# Reshaping a nanobody against a bacterial ABM domain protein

The target, a bacterial ABM domain-containing protein: MWRSDDGPILFRNTMRITDGHLEEFRDAVRRAVEFVEAHGPQLMVDVFVDEERMVAHSYQLYRDSDAIREHWQLSDPYIRGVMEHCAVESFEVHGDPDDDIRAGLRPMAEGGVPLTITGRTVGFARFV

The starting nanobody: EVQLVESGGGLVQAGGSLRLSCVASGITFSSSFAAWYRQPPGNERDWVATILSGLTLYADSVKGRFTVSRDNAKNTLYLQMNSLEPEDTATYYCWDLNNNIWGQGTLVTVSS

The predicted pose of the binder on its target:
């Protein structure tokens, strides 16, 4: 059990899928998740698509801030592949990313992407 | 060793264009979270633009006039600046988040 901001960092990305690109988006996401499962640093990646609204939610759990940086560096071509078929609607961070991550993300709201960073009160994870 | 070196600054008339370059050594920009900042004379450093994979973001003051991009073959980050205004006068810096490293800056002066 974790208390306060002592623990992993959860990202929730909300993406608006480009009209007519649903299949391309699904294919790009599948490739990205397969790559990350084999090579990436995330403890969990889970992606959900609402086809009626053309919106997807990606949940990614990182051990720490170093894992976030590793993903952004390692996975760049796959992230670009997904972004060809969507736009980021909002970006939510749960936990305590380090100051460099916070500084990099801080301009996102000014750039037109709503951003929240919310500290942990309490939590745990159980994996089978 | 990771180093960033900016270039392309200079004196330009209002309404003109410049292209800034940031050349990286010891890292590859194609896999980095990178940004441009600027520091007007006598003021604090302000955010200008960010590139992360397929995501590009711009400060309101430059949106529609500036474009950030990168060239993997040259390991270079670019800032194309069009329709320059006197308020764009500043020292421009590139930043790599993954290594938390800044370049030394290139001065842009826009005359009226």
């Amino acid at each position: 059990m974790w208390r306060s901001d002592d623990g992993p960092i959860l990202f929730r990305n909300t993406m608006r899928i480009t009209d007519g690109h649903l299949e391309e988006f699904r294919d790009a996401v599948r490739r990205a998740v397969e790559f990350v499962e084999a090579h990436g640093p995330q403890l969990m990646v889970d992606v959900f698509v609402d086809e009626e609204r053309m919106v997807a939610h990606s949940y990614q759990l990182y051990r720490d801030s170093d894992a976030i940086r590793e993903h952004w560096q390692l996975s760049d071509p796959y992230i670009r592949g997904v972004m060809e078929h969507c736009a980021v609607e909002s970006f939510e961070v749960h936990g305590d990313p380090d100051d460099d991550i916070r500084a990099g993300l801080r301009p996102m709201a000014e750039g037109g992407v709503p951003l929240t960073i919310t500290g942990r009160t309490v939590g745990f994870a159980r994996f089978v | 060793e990771v180093q960033l070196v900016e270039s392309g600054g200079g004196l330009v008339q209002a309404g003109g264009s410049l292209r800034l370059s940031c050349v990286a050594s010891g890292i590859t920009f194609s896999s980095s979270f990178a940004a441009w900042y600027r520091q007007p004379p006598g003021n604090e450093r302000d955010w200008v633009a960010t590139i992360l994979s397929g995501l590009t973001l711009y400060a309101d003051s430059v949106k529609g006039r500036f474009t950030v991009s990168r060239d993997n073959a040259k390991n270079t980050l670019y800032l194309q600046m069009n329709s320059l205004e006197p308020e764009d006068t500043a020292t421009y810096y590139c930043w790599d988040l993954n290594n938390n490293i800044w370049g030394q800056g290139t001065l842009v002066t826009v005359s009226s």

The site was mostly helical. One stretch of the target presented Trp72, Gln73, Asp76 and Ile79, and another ran from Asp100 through Gly104, Pro107 and Met108 to Gly111.

Every structure and binding effect here came from computation, not experiment. Each round made two mutations in the template, the best nanobody so far. Numbering runs sequentially along each chain, without an antibody scheme.

## Round 1: aspartate in place of Gly54, proline in place of Leu97

Gly54 in CDR2 grazed the target's Arg80 and Met83, while Leu97 in CDR3 lay against its Arg69, Trp72, Asp100 and Ile101. Basically, the pair pushed predicted binding far downward. No reliable pose emerged. Proline may have distorted CDR3, or the loss of glycine may have strained CDR2.

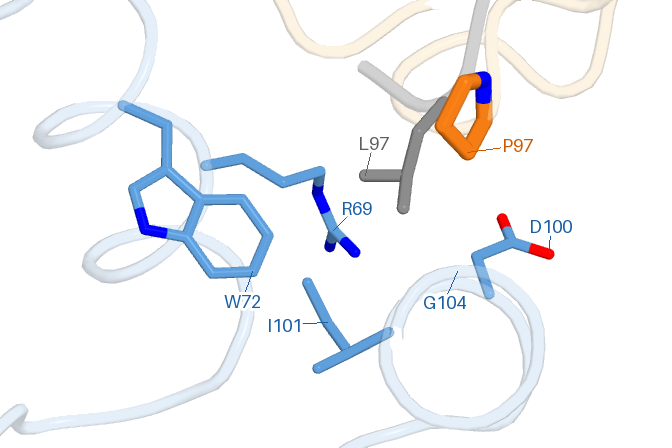
Proline in place of Leu97, overlaid on the earlier pose near target Arg69 and Trp72, with the old side chain gray, the new orange and target residues blue. Only one of the repeated predictions is pictured each time, with dashes for its possible hydrogen bonds; only those that persist from model to model count as bonds in the text.

## Round 2: alanine in place of Ser30, threonine in place of Asn98

Ser30 in CDR1 brushed target Asp76, and Asn98 in CDR3 touched target Arg69 and hydrogen-bonded to Gln73. This variant probably bound much worse. The model could not place it confidently, leaving no contacts to explain why.

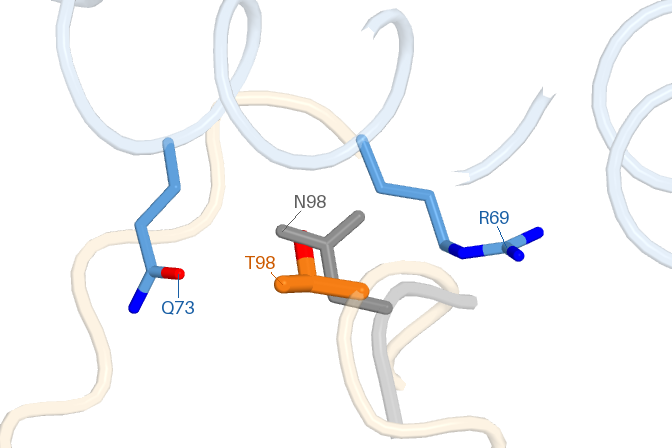
Threonine in place of Asn98, with target Arg69 and Gln73.

## Round 3: leucine in place of Ser31, isoleucine in place of Leu97

Ser31 in CDR1 rested on target Gln73 and Asp76, and Leu97 still met its four partners, including target Trp72. The predicted effect on binding, judged against the template, was an improvement, and both mutations were carried forward.

Leu31 made no lasting contact, and Ile97 touched only target Gly104. Nearby, however, the binder's Phe29 reached target Gln73 and its Ser32 hydrogen-bonded to target Asp76. The benefit may have come from the loops settling differently.

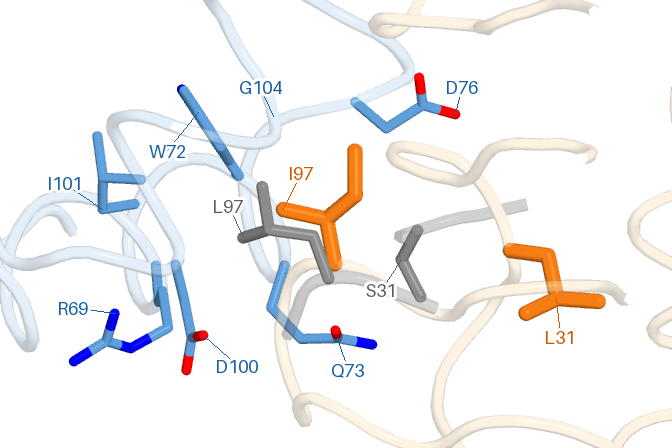
Isoleucine in place of Leu97 and leucine in place of Ser31, with target residues including Trp72, Asp76 and Gly104.

## Round 4: isoleucine in place of Ser53, leucine in place of Trp95

Ser53 in CDR2 hydrogen-bonded to the side chain and backbone of target Asp76 and touched Ile79. Trp95 in CDR3 covered target Ala103 and Gly104. In the modelled complex, the variant bound far less favorably than the template.

Ile53 reached target Trp72, Ile79 and Phe91 but had no hydroxyl for Asp76, and Leu95 lost steady contact. Small residues leave a helix surface open to a broad ring, which leucine probably could not replace.

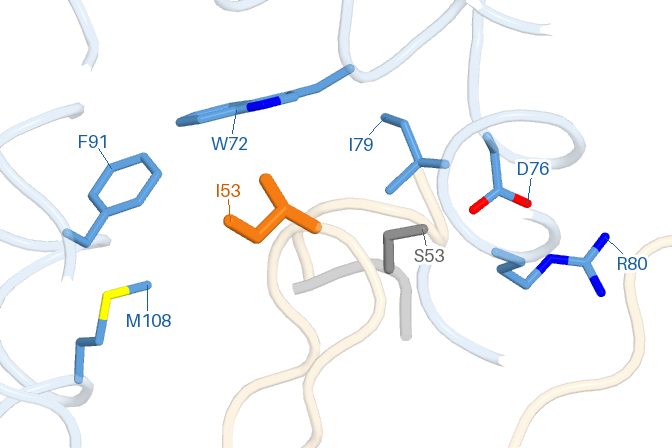
Isoleucine in place of Ser53, with target residues including Asp76, Ile79 and Phe91.

## Round 5: leucine in place of Phe33, phenylalanine in place of Leu57

Phe33 in CDR1 sat against target Trp72 and Ile79, while Leu57 in CDR2 spanned target Pro107, Met108 and Gly111. Now, with these mutations, predicted binding got much worse.

Leu33 kept target Trp72 but exchanged Ile79 for Gly104, and Phe57 lost target Gly111. Both positions stayed hydrophobic, suggesting that shape mattered too.

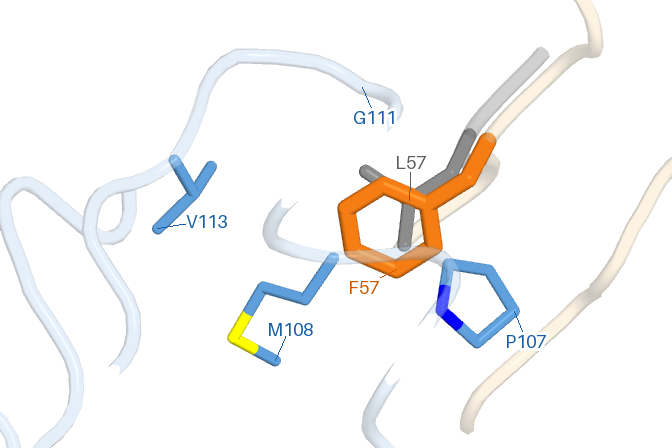
Phenylalanine in place of Leu57, with target Pro107, Met108, Gly111 and Val113.

## Round 6: phenylalanine in place of Leu52, serine in place of Asn98

Leu52 in CDR2 leaned on target Met108. Asn98 now touched target Trp72 and still hydrogen-bonded to Gln73. Expected binding, given these mutations, dropped steeply.

Phe52 added target Trp72, Phe91 and Leu105, and Ser98 bonded to Gln73 through its backbone. But target Asp76 lost its salt bridge to the binder's Arg70 and its backbone bond to Ser53. The larger ring may have displaced those polar anchors.

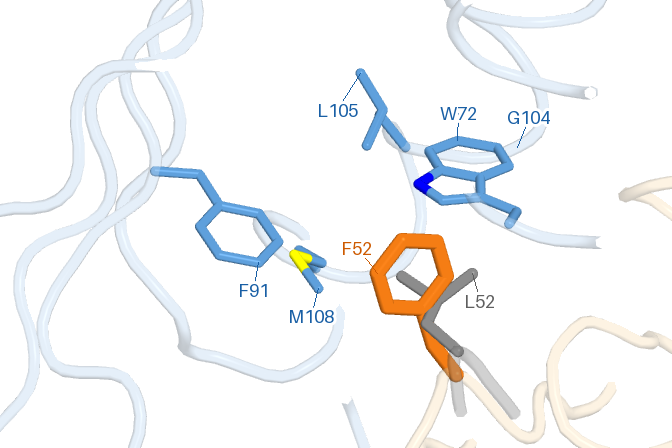
Phenylalanine in place of Leu52, with target residues including Trp72, Phe91 and Met108.

## Round 7: tyrosine in place of Phe29, isoleucine in place of Asn98

Both Phe29, in CDR1, and Asn98 met target Gln73, and the asparagine also touched Trp72. Basically, this pair pushed predicted binding upward, and it became the template.

Tyr29 kept target Gln73, and Ile98 lay against Trp72 and Gln73. The binder's Leu55 gained target Met108, although Ser32 lost its hydrogen bond to target Asp76. A larger nonpolar side chain at 98 may have suited the tryptophan better than asparagine, serine or threonine, but tyrosine's share could not be separated.

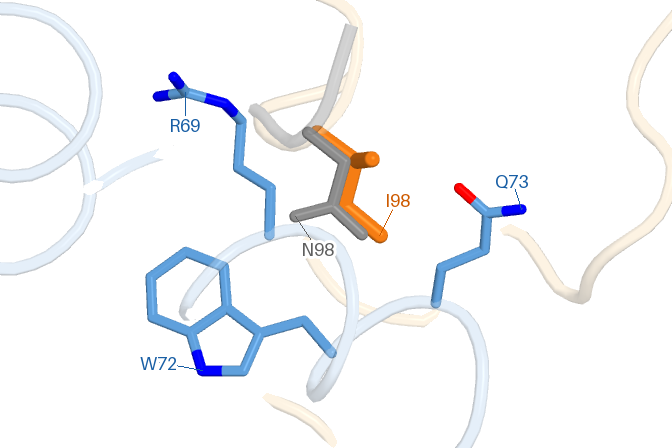
Isoleucine in place of Asn98, with target Arg69, Trp72 and Gln73.

## Round 8: alanine in place of Ser32, leucine in place of Ile97

Ser32 in CDR1 rested on target Asp76, and Ile97 on target Gly104. The variant probably bound about equally well, so the template stayed.

Ala32 kept the Asp76 contact, while Leu97 touched target Trp72 as well as Gly104. Unless two effects cancelled, the hydroxyl at 32 was dispensable and either isomer served at 97.

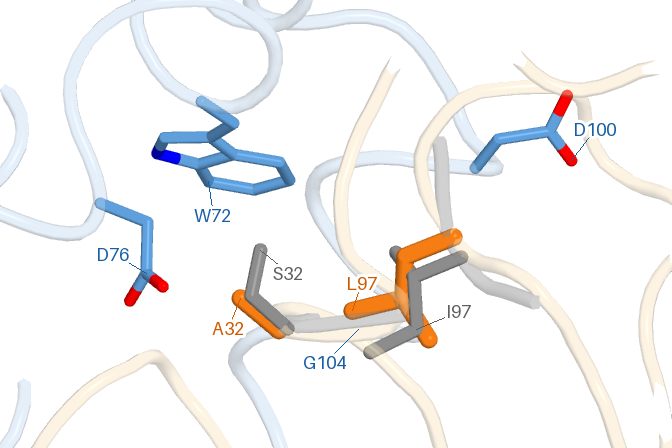
Leucine in place of Ile97 and alanine in place of Ser32, with target Trp72, Asp76, Asp100 and Gly104.

## Round 9: isoleucine in place of Phe33, tyrosine in place of Leu57

Phe33 bridged target Trp72 and Ile79, and Leu57 covered the target's Pro107, Met108 and Gly111 patch. The computed effect on binding was a large reduction, with no trustworthy pose. As in round 5, a ring had left 33 and another had arrived at 57, and either could have spoiled the fit.

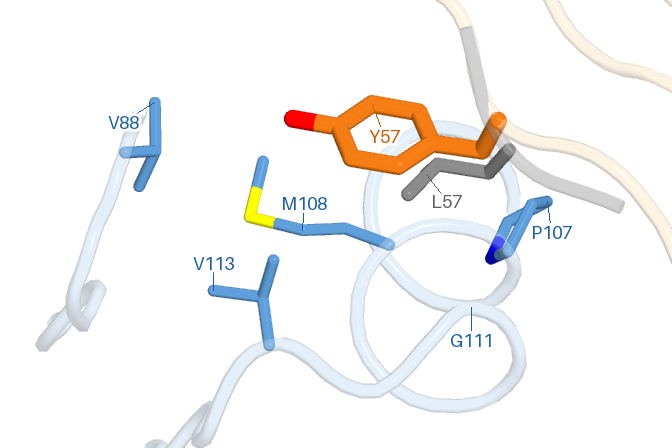
Tyrosine in place of Leu57, with target residues including Pro107, Met108 and Gly111.

## Round 10: glutamine in place of Gly54, methionine in place of Leu57

Gly54 hardly reached target Arg80 and Met83, whereas Leu57 sat on its usual patch. In the model, this variant bound far less favorably.

Met57 kept all three partners, and Gln54 touched both of its target neighbors and bonded to the Arg80 backbone. Those contacts did not explain the drop. The binder's Ser53 did lose its bond to the target Asp76 backbone, so perhaps the loop needed glycine's flexibility.

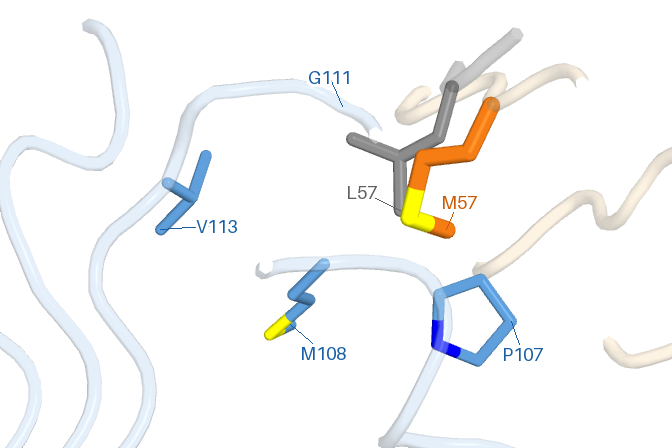
Methionine in place of Leu57, with target Pro107, Met108, Gly111 and Val113.

## Round 11: leucine in place of Tyr29, asparagine in place of Phe33

Tyr29 lay on target Gln73, and Phe33 on target Trp72 and Ile79. Now, here, predicted binding got much worse.

Leu29 had no stable partner, and Asn33 kept only Trp72. Removing both rings probably left this helix poorly covered.

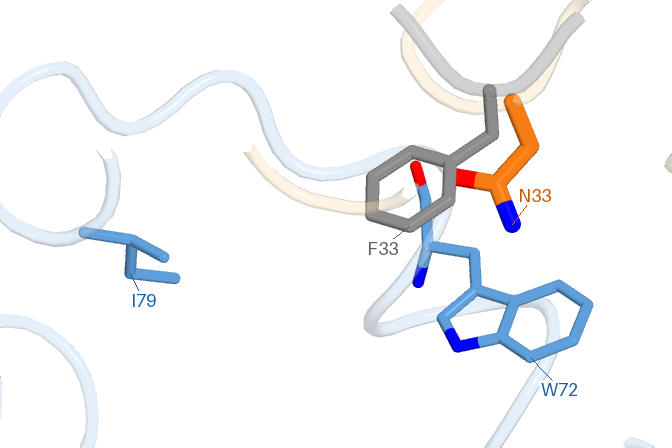
Asparagine in place of Phe33, with target Trp72 and Ile79.

## Round 12: asparagine in place of Leu57, lysine in place of Asn100

Leu57 occupied the patch around target Met108, and the binder's Asn100, in CDR3, hydrogen-bonded to the target's Asp100. Modelled binding, given this pair, fell sharply.

No dependable pose was found. Lysine might have complemented the aspartate, but a polar amide at 57 was plausibly a poor match for proline and methionine.

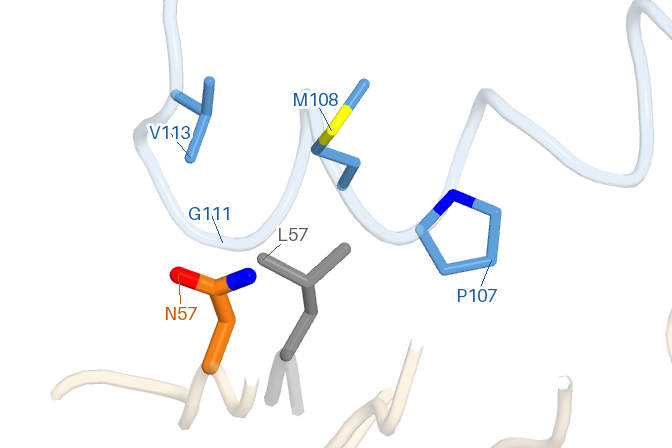
Asparagine in place of Leu57, with target Pro107, Met108, Gly111 and Val113.

## Round 13: tryptophan in place of Ser53, methionine in place of Trp95

Ser53 held target Asp76 by two hydrogen bonds, and Trp95 lay over target Ala103 and Gly104. Basically, these mutations pushed predicted binding downward.

Trp53 kept one bond to Asp76 and spread over target Trp72, Ile79, Arg80 and Met83, while Met95 made no persistent contact. The retained bond may explain why the loss was smaller than in round 4.

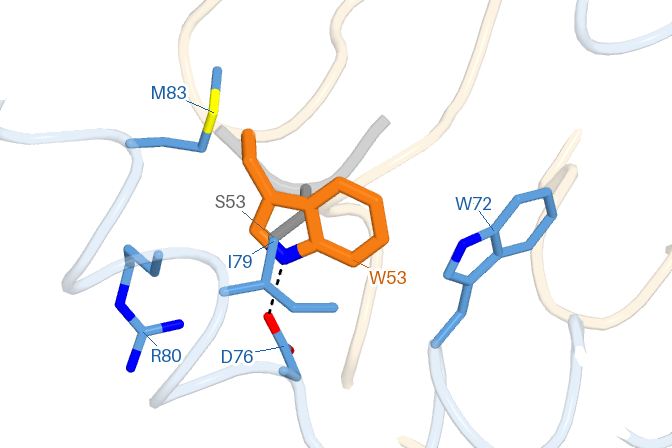
Tryptophan in place of Ser53, with target residues including Asp76, Ile79 and Met83.

## Round 14: tryptophan in place of Phe33, proline in place of Tyr58

Phe33 met target Trp72 and Ile79, while Tyr58 in CDR2 only skimmed target Glu110 and Gly111. This variant probably bound much worse.

Trp33 gave up Ile79 for target Ile101, Gly104 and Leu105. Pro58 grazed only Gly111, and neighboring Leu57 lost target Pro107. The ring may have been too large, or proline may have disturbed the backbone.

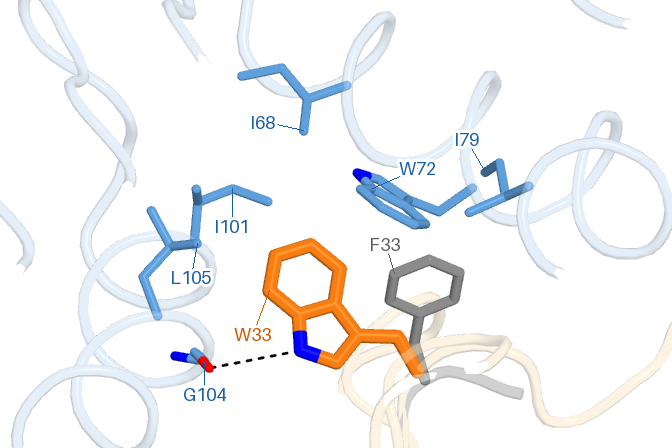
Tryptophan in place of Phe33, with target residues including Trp72, Ile79 and Leu105.

## Round 15: methionine in place of Ile97, aspartate in place of Asn100

Ile97 touched target Gly104, and the binder's Asn100 bonded to the target's Asp100. The predicted effect on binding was a reduction.

Met97 reached target Trp72 and Gly104, as leucine had without apparent cost. Suspicion therefore fell on the new aspartate, which replaced a hydrogen bond with two negative charges close together.

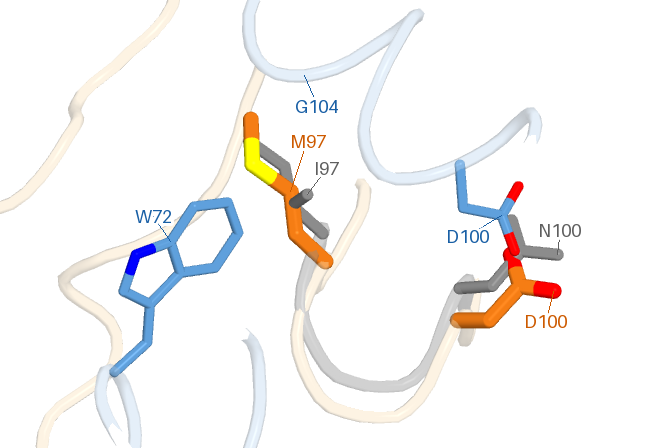
Methionine in place of Ile97 and aspartate in place of Asn100, with target Trp72, Asp100 and Gly104.

## Round 16: tyrosine in place of Leu57, valine in place of Tyr58

Leu57 lay across target Pro107, Met108 and Gly111, with Tyr58 at the fringe. In the modelled complex, this variant bound far less favorably than the template.

Tyr57 lost Gly111, as phenylalanine had, and Val58 had no steady contact. The binder's Trp95 also slipped off target Gly104, so the extra bulk at 57 may have shifted the fit.

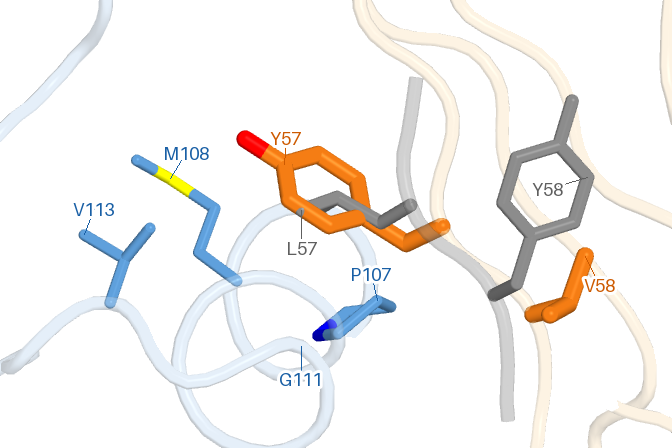
Tyrosine in place of Leu57 and valine in place of Tyr58, with target Pro107, Met108, Gly111 and Val113.

## The final design and the target's preferences

The best design overall came from round 7: EVQLVESGGGLVQAGGSLRLSCVASGITYSLSFAAWYRQPPGNERDWVATILSGLTLYADSVKGRFTVSRDNAKNTLYLQMNSLEPEDTATYYCWDIINNIWGQGTLVTVSS

It carried Tyr29, Leu31, Ile97 and Ile98, had a confidently modelled interface, and was predicted to bind better than the start.

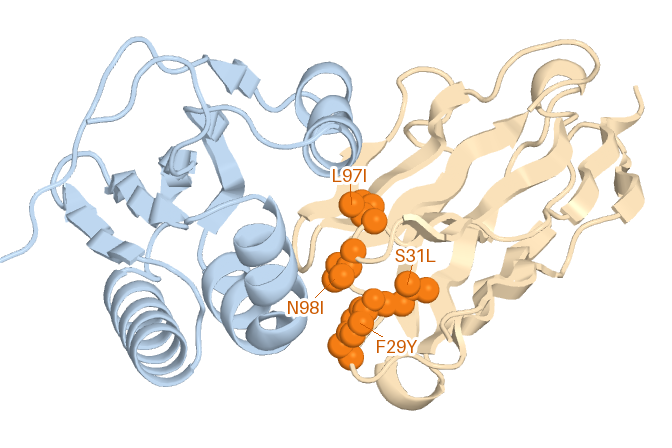
The final complex, with the target pale blue, the binder pale orange and side chains that differ from the start as orange spheres.

Because mutations came in pairs, each preference remained an inference. Around target Trp72, Gln73 and Ile79, the predictions favored phenylalanine at binder position 33, an aromatic ring at 29 and isoleucine at 98. At target Asp76, they favored hydrogen bonds from Ser53 and a salt bridge from framework Arg70, with glycine kept at 54.

Along the other stretch, they favored the broad ring of Trp95 over target Ala103 and Gly104, isoleucine or leucine at 97, and neutral Asn100 facing target Asp100. Around target Met108, they favored leucines at 52 and 57, and every replacement at 57 accompanied a large predicted loss.

They argued against prolines at 58 and 97, a negative charge facing target Asp100, and larger rings that gained contacts while loosening the hold on target Asp76.